Changes to an 80-residue minibinder against an ErfK/YbiS/YcfS/YnhG family protein

The target is an ErfK/YbiS/YcfS/YnhG family protein from Sediminispirochaeta smaragdinae.

Target sequence: MIMSWNRREKKLVCGNRKIPCSCIVRNELNGWRPLANKPAQDEVVRSLPENIPYMPRPFPVGRWNVGRPVPRSHPYKAPYYIPTDAFQMLPRWELDDDGGYLRETEDMVRDEDYGLHCSSSNTTLGCIRITKEKDLLWMVEKINRTLDTGEKVYLEVAA

Starting binder sequence: MKEIAVINQDARGDIGPVLRIPYDPDRDPAEVARATARRVARALRRLGYRVRIRATPDGFVVDLPDGSRFYVVPDPAFAR

The two are predicted to dock like this:
Amino acid sequence: MIMSWNRREKKLVCGNRKIPCSCIVRNELNGWRPLANKPAQDEVVRSLPENIPYMPRPFPVGRWNVGRPVPRSHPYKAPYYIPTDAFQMLPRWELDDDGGYLRETEDMVRDEDYGLHCSSSNTTLGCIRITKEKDLLWMVEKINRTLDTGEKVYLEVAA
Amino acid sequence: MKEIAVINQDARGDIGPVLRIPYDPDRDPAEVARATARRVARALRRLGYRVRIRATPDGFVVDLPDGSRFYVVPDPAFAR
């Protein structure tokens, strides 16, 4: 089974259905409003100097394997996460003293763990957000049925 | 290399940048996540916040009085 999504569109094709979705990525390049608790964020960043900073990007273009959906009890990503093997190489950034992105470096970071979920947030850090929980549950059922037959599931993402 | 993810969700529900913290793959992920949550809590206490650390099935949460929170999880997929 092949699911397909054009990043310019707000619907993903799965079987004979067009599923409402979004991939609105929160990062400094998109002009995000400051966090309401920015001073807390800045202090935590300073306390973890070993962190690996990178600029989040939308779900990468390509044809990716789709794994078996995983149940989540966490209120942010309940009831399921749909994993893929999608990844991209992104430049590591240098941060300023307040945790803002200062400049790219030559070091590359493998950015992975891109998938599909139904989040309470309107933005993601690169996953595809399925707008309605019932659509996610229908997709989970269809993916599970396909995988149970031994047939592979793919997600094709186009720009 | 294995990583712990630290994610700030402010009181309005906005998600901050994910902090990815590499750790020795021979260490227990739950132990590393707990230790990282304590570091987050100590940082917040330096600013005068009264915070709580909660264990969850996915890791730990550090709750602030204003309703914001920091998630500390060994599975970075949680953050996406």

Every structure and every binding outcome below was computed, not measured.

1. The first mutant carried R12Y + G16V + R39L on the starting design. Predicted affinity was far lower, so the starting design remained the best design so far. R12, in a loop, had bonded through its side chain to the backbone of the target's P34 while lying over R33 and A36. R39, on helix 1, had paired with the target's E50, and G16 had made only slight contact. The model could not place this mutant reliably, so its new contacts are unknown. One likely contributor is that tyrosine cannot replace the hydrogen bonding of arginine's charged end, but the three changes were not separated.

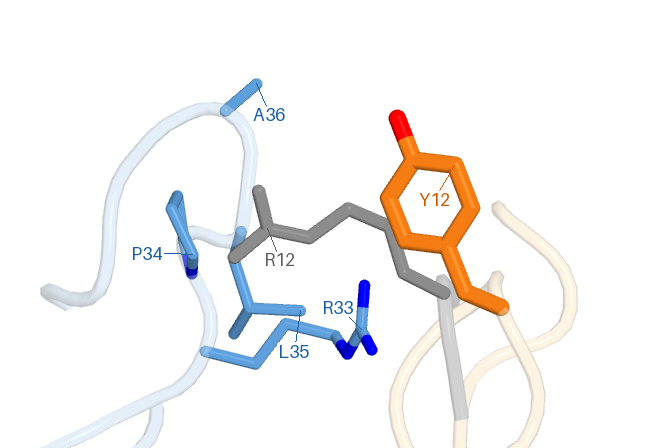
Close-up of R12Y beside the target's R33, P34, L35 and A36, with the old side chain in gray, the new one in orange and the target's residues in blue. Each close-up shows one of several predicted models, with close polar atoms joined by dashes; the text follows the consensus of the predictions, so the two can differ.

2. The next mutant combined V6L + N8S, both on strand 1. Together they were expected to hurt binding, and the best design so far did not change. N8 had hydrogen-bonded to the target's N37 and Q41; S8 only grazed L35 and Q41. The V6L change left the same faint contacts with V44 and L48. Serine is shorter than asparagine, which probably explains the lost hydrogen bonds. The binder's R12 also lost its bond to the backbone of P34, so the damage was not confined to one spot.

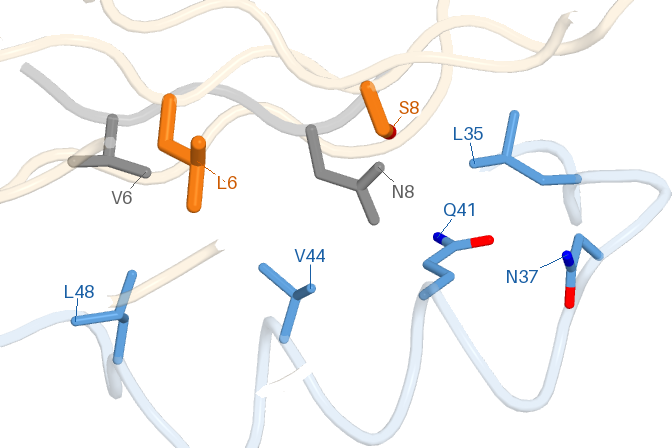
Close-up of V6L and N8S with the target's L35, N37, Q41, V44 and L48.

3. D14W + R39Y + F78E came next. Predicted affinity dropped by a large margin, and the mutant was set aside. In the best design so far, the loop residue D14 formed a salt bridge with the target's R33, R39 paired with E50, and F78 lay against H74 near the binder's C-terminus. No trustworthy pose came back for the mutant. Tryptophan has no charge to offer R33, which may be part of the problem, though the blame cannot be divided among the three.

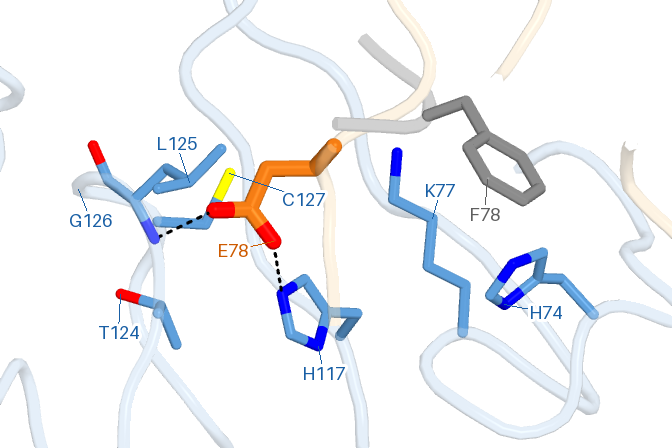
Close-up of F78E with the target's H74, K77, H117, T124, L125, G126 and C127.

4. This mutant paired N8E with R20A. It was expected to bind far more weakly, so neither change was kept. R20, on strand 2, had paired backbone to backbone with the target's I52, rested on Y54 and formed a salt bridge with D111. N8 had its hydrogen bonds to N37 and Q41. The mutant's placement was too uncertain to read. Alanine is probably too small to cover Y54 as arginine did, but N8E may have done as much harm.

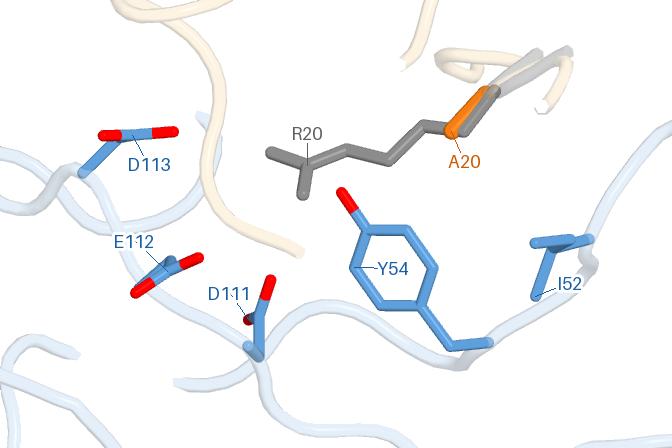
Close-up of R20A, laid onto the earlier design's pose, with the target's I52, Y54, D111, E112 and D113.

5. I15H + R20L was the next pair. Predicted affinity was higher, and this mutant became the best design so far. L20 kept the backbone pairing with the target's I52 and the contact with Y54, while giving up the salt bridge with D111. In the loop before strand 2, I15 had only brushed R26 and L35; H15 now lay against L125. Leucine's nonpolar side chain plausibly suits the surface around I52 and Y54 well enough to offset the lost charge pair. The two changes came together, so neither can claim the gain.

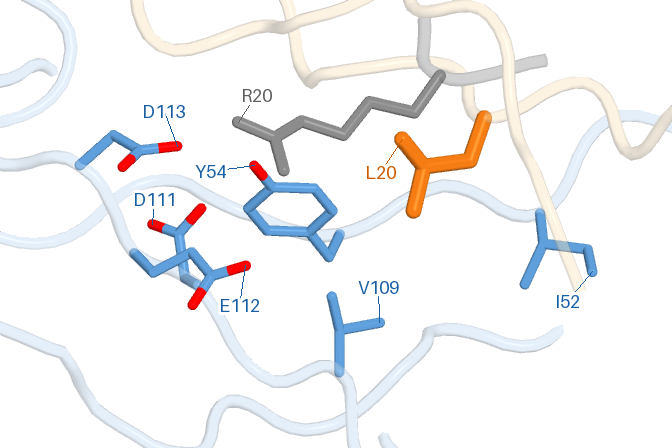
Close-up of R20L with the target's I52, Y54, V109, D111, E112 and D113.

6. To that design the next mutant added H15R + Y71P + A79Y. These were expected to hurt binding badly, and the best design so far stood. The binder shifted on the target. R15 lost the contact with L125, P71 lost the one Y71 had made with the target's Y76 from strand 5, and Y79 found no lasting partner. I7 and D10 also came away from L125 and A36. Proline tends to disrupt strands, a possible cause, but the shift blurs any single explanation.

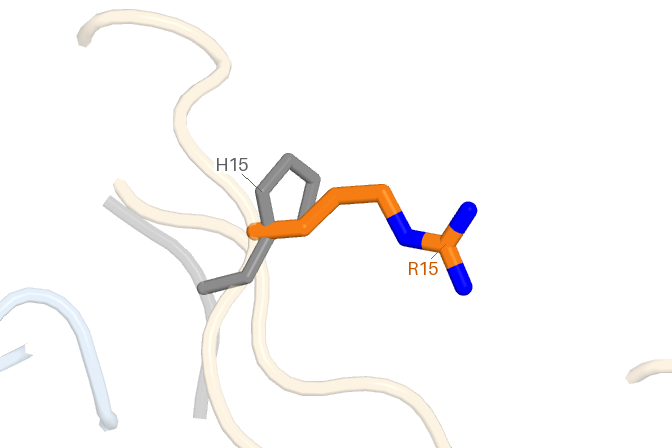
Close-up of H15R, with the old binder laid onto the new pose and no target residue close enough to be drawn.

7. A43L + R46I + F78I were tried together. Predicted affinity was far lower, and none was carried forward. On helix 1, A43 had touched the target's E43 and R46 had formed a salt bridge with it; F78 had rested on R72. Where the mutant would sit was unclear from the model. Isoleucine cannot pair with E43's negative charge, so R46I may have contributed, but the trial does not isolate it.

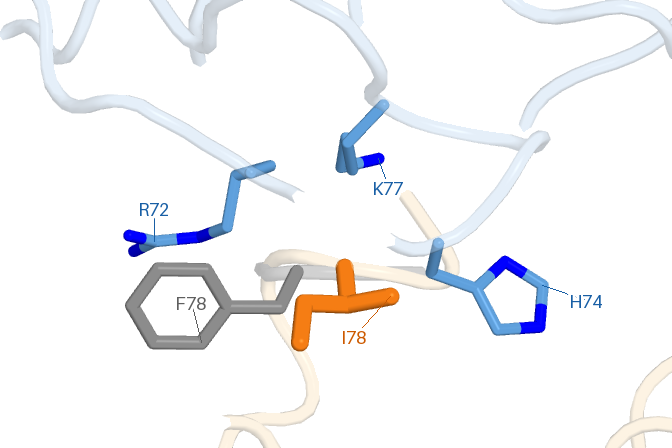
Close-up of F78I with the target's R72, H74 and K77.

8. This mutant joined N8L on strand 1 to L19A on strand 2. A large loss of affinity was predicted, and the earlier design was retained. L19 had filled in against the target's V45, N51 and P53, whereas A19 only skimmed L48 and N51. L8 touched L35 and Q41 but gave up asparagine's hydrogen bonds. The whole pose moved, and R12 lost its hold on R33 and P34. Alanine's small size probably left the area around V45 poorly filled, with N8L as a second suspect.

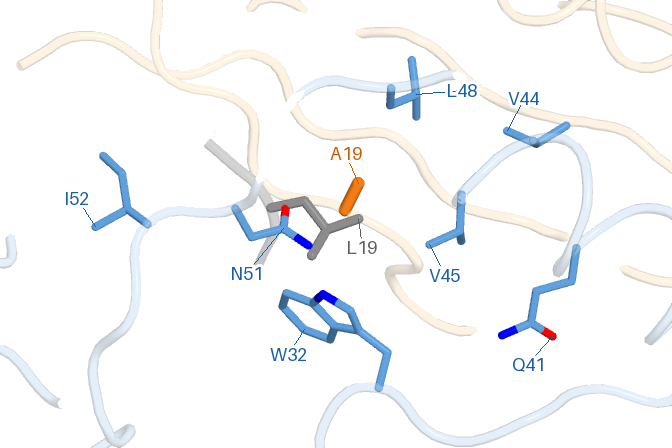
Close-up of L19A with the target's W32, Q41, V44, V45, L48, N51 and I52.

9. P17M + L47H followed. The pair was expected to help, and it became the best design so far. P17, on strand 2, had touched the target's M55 and Y101; M17 reached P53, Y54, M55, W93, L95 and Y101. On helix 1, H47 kept L47's contact with E43 and added a hydrogen bond to it. Methionine's long, nonpolar side chain probably suits this largely nonpolar, aromatic patch. How much each change contributed remains open.

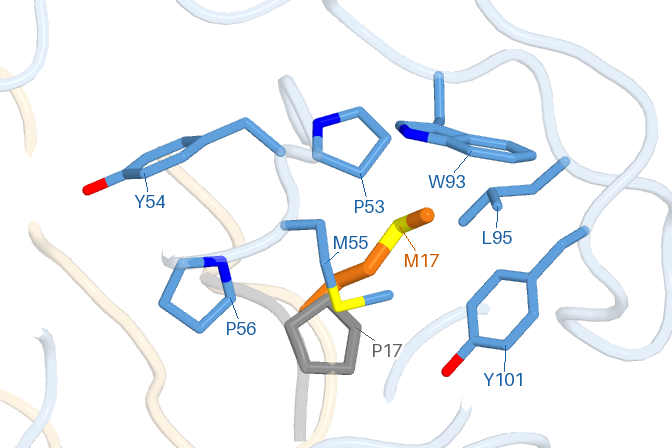
Close-up of P17M with the target's P53, Y54, M55, P56, W93, L95 and Y101.

10. Next came M17L + V40I + A79R. Predicted affinity was lower, so the three changes were dropped. L17 lost the broad patch M17 had covered and touched only the target's L125. I40 kept V44 and added L48, and R79 gained a salt bridge with D113. Those gains came with a shifted pose in which I7 left L125 and R12 left R33. Leucine's shorter reach may explain part of the loss at position 17, although the shift itself could be responsible.

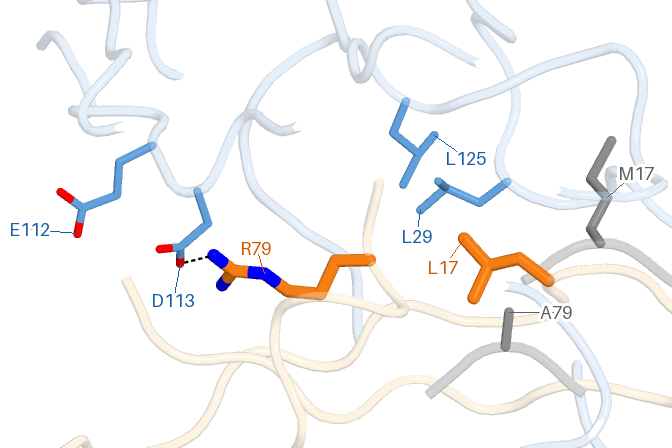
Close-up of M17L and A79R, with the old binder laid onto the new pose and the target's L29, E112, D113 and L125.

11. This mutant carried P22Q + R80D. It was expected to bind far more weakly, and the best design so far was unchanged. P22, on strand 2, had rested on the target's I52, and R80, at the C-terminus, on L125. The model gave no dependable position for the mutant. Aspartate would put a negative charge near the target's acidic D111, E112 and D113, a likely source of repulsion. P22Q could also have hurt.

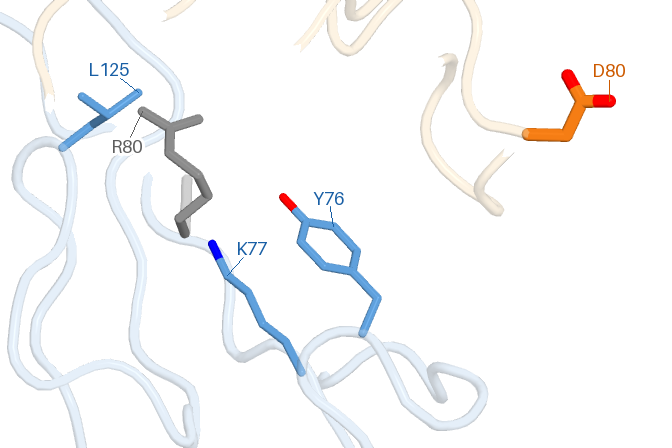
Close-up of R80D, laid onto the earlier design's pose, with the target's Y76, K77 and L125.

12. L20V + A77R were combined next. The prediction was lower affinity, and L20 and A77 stayed. V20 held the backbone pairing with the target's I52 and the contact with Y54, but its side chain no longer covered I52. R77 still touched D113 and added a backbone hydrogen bond to K77. Elsewhere, L19 came off P53 and P22 came off I52. Valine is shorter than leucine, which could account for the thinner cover here.

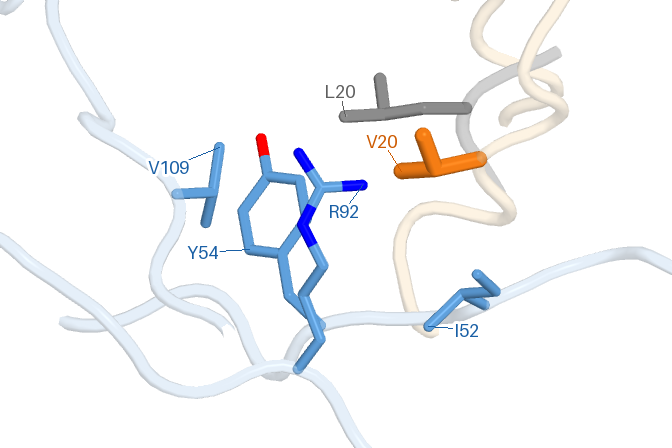
Close-up of L20V with the target's I52, Y54, R92 and V109.

13. D10F + S68Y changed two polar residues to aromatic ones. Predicted affinity fell steeply, and the mutant was rejected. D10, in a loop, had bonded through its side chain to the backbone of the target's A36; F10 merely rested on L35. On strand 5, S68 had hydrogen-bonded to N37, while Y68 pressed on A36 and N37 without that bond. R12 also lost its contacts with R33, P34 and A36. Phenylalanine's side chain cannot hydrogen-bond as aspartate's does, a probable part of the loss.

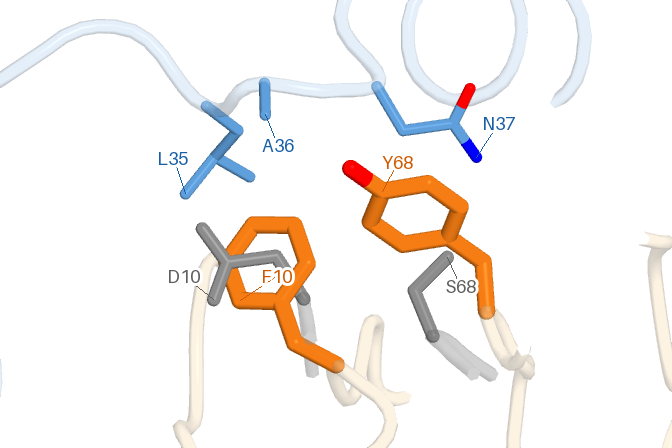
Close-up of D10F and S68Y with the target's L35, A36 and N37.

14. H15V + D58M + D75R were made together. They were expected to hurt binding severely, and the design without them was kept. H15 had paired backbone to backbone with the target's R26 and rested on T124 and L125; V15 only grazed R33 and L35. D58, in a loop, had formed a salt bridge with R72, but M58 touched H74 instead. D75 had sat near the like-charged D113, yet R75 made no lasting contact. Losing the charge pair with R72 may have mattered, but the binder also shifted, so the cause is uncertain.

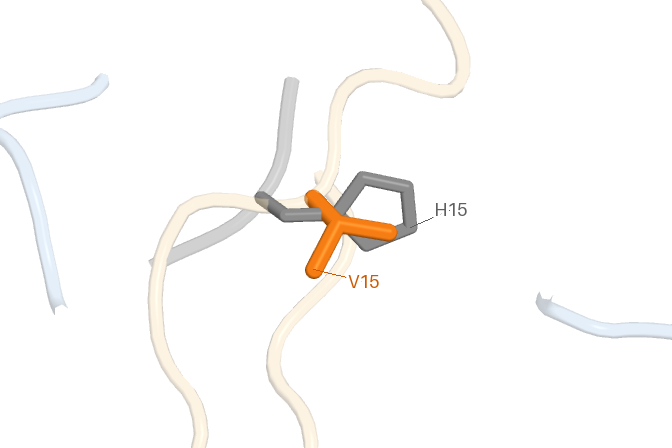
Close-up of H15V, with the old binder laid onto the new pose and no target residue close enough to be drawn.

15. R12Y returned, this time with I21L on strand 2. Predicted affinity was lower, and both changes were discarded. Y12 still lay against the target's R33 and A36 but lost R12's bond to the backbone of P34. L21 kept all of I21's contacts, with L48, E50 and N51. The missing hydrogen bond is the most visible difference and a reasonable explanation, though I21L was not tested alone.

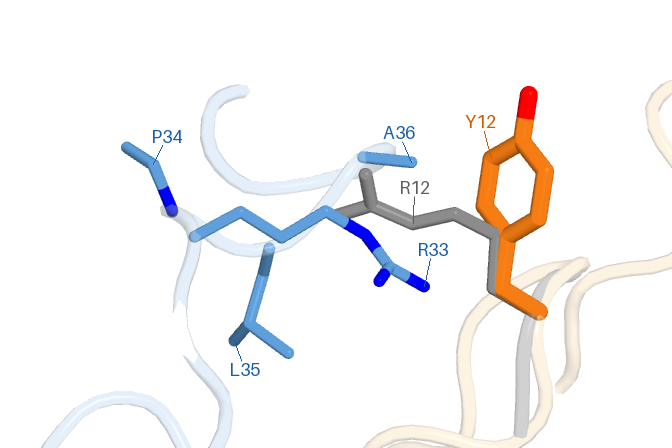
Close-up of R12Y with the target's R33, P34, L35 and A36.

16. R12E + D66L came next. The mutant was predicted to bind far more weakly, so R12 and D66 were retained. E12 formed a salt bridge with the target's R33, where R12 had been a like charge, but the bond to P34's backbone was gone. D66 had only brushed N37, and L66 touched nothing. M17 also slid from P53 and Y54 toward Q41 and V45. The favorable charge pair apparently did not make up for what was lost.

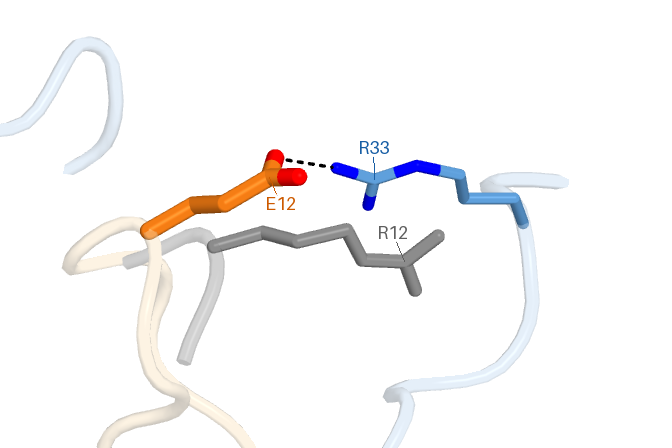
Close-up of R12E, with the old binder laid onto the new pose and the target's R33.

17. H15F + P22S were paired. Predicted affinity was much lower, and neither was adopted. F15 touched the target's Y76 and L125 but lost H15's backbone pairing with R26. S22 lost the contact P22 had made with I52. Serine is small and polar, probably a poor match for I52, while H15F remains an equally possible cause.

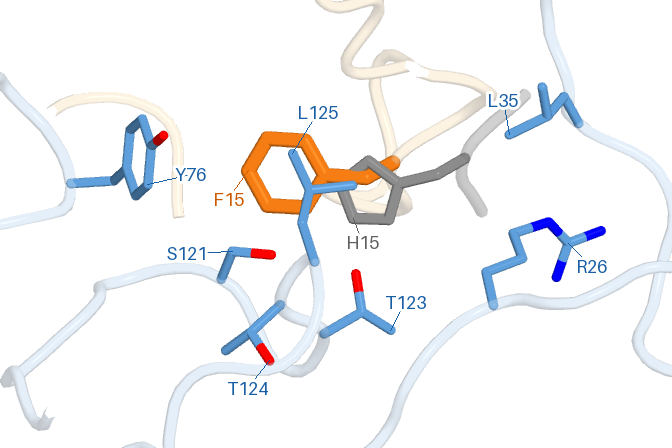
Close-up of H15F with the target's R26, L35, Y76, S121, T123, T124 and L125.

18. This mutant carried L19I + R39I + A79L. Predicted affinity was higher, and it became the best design so far. I19 kept L19's contacts with the target's V45, N51 and P53. I39 stayed on L48 but gave up R39's salt bridge with E50 and its bond to S47's backbone, and L79 still made only slight contact. D14 gained a hydrogen bond to W32, while M17 came away from P53 and Y101. Isoleucine's nonpolar side chain does suit L48, but the contacts do not fully explain the gain.

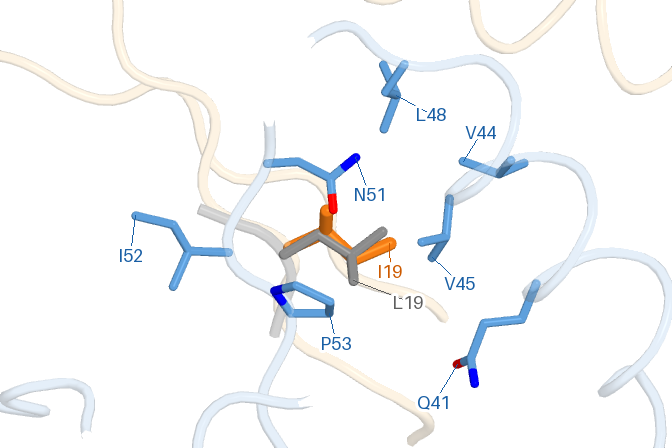
Close-up of L19I with the target's Q41, V44, V45, L48, N51, I52 and P53.

19. I21F + P22L + R46L were added to that design. They were expected to hurt binding badly, and the best design so far was left as it was. F21 moved from the target's L48 to P49. L22 and L46 lost the slight contacts P22 and R46 had made. I39 slipped from L48 to S47, and D14 lost W32. Phenylalanine may be too bulky for the place isoleucine held, but three changes were made at once.

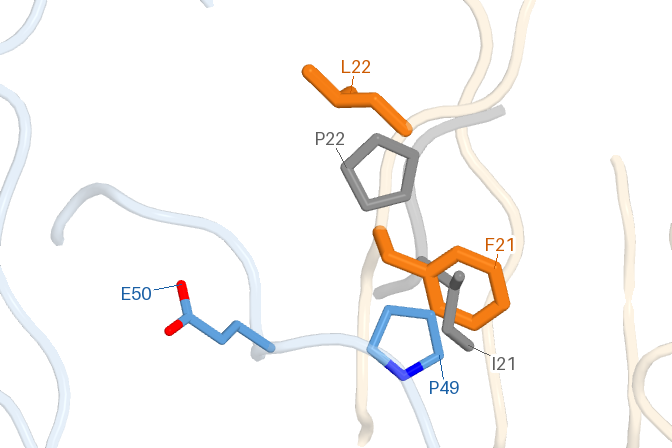
Close-up of I21F and P22L, with the old binder laid onto the new pose and the target's P49 and E50.

The mutant from trial 18 therefore finished as the best design. It carried I15H, P17M, L19I, R20L, R39I, L47H and A79L, and its predicted affinity was far higher than the starting design's.

Final binder sequence: MKEIAVINQDARGDHGMVILIPYDPDRDPAEVARATARIVARALRRHGYRVRIRATPDGFVVDLPDGSRFYVVPDPAFLR

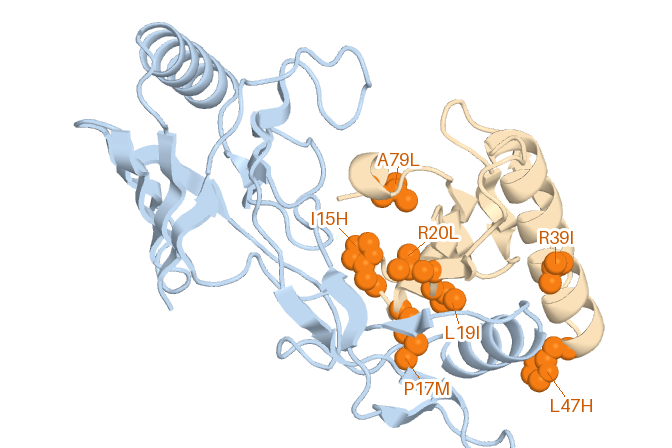
The whole final complex, with the target in pale blue, the binder in pale orange, and the side chains that differ from the start as orange spheres.

What this target wants, as far as the predictions show, is a nonpolar strand 2 flanked by well-placed polar and charged residues. On that strand, they favor methionine at 17, leucine or isoleucine at 19, leucine at 20 and isoleucine at 21, facing target residues that include V45, L48, Y54 and W93. The mutants with alanine at 19 or 20, or phenylalanine at 21, all fared far worse. P22 is best left alone, since every mutant that replaced it lost heavily.

Around the target's R33 to Q41, the predictions favor keeping N8, D10, R12, D14 and S68, which supply hydrogen bonds or charge. Every mutant that changed one of them did worse, including those with tyrosine or glutamate at 12. Histidine at 15 also outlasted arginine, valine and phenylalanine. At the C-terminus, R80 suits the acidic D111, and a negative charge there is best avoided.

On helix 1, isoleucine at 39 and histidine at 47 belong to the best design, facing L48 and E43. Leucine and tyrosine at 39 appeared only in failing groups, so they were never judged fairly. Nearly all these lessons come from changes made together, and single changes would be needed to confirm them.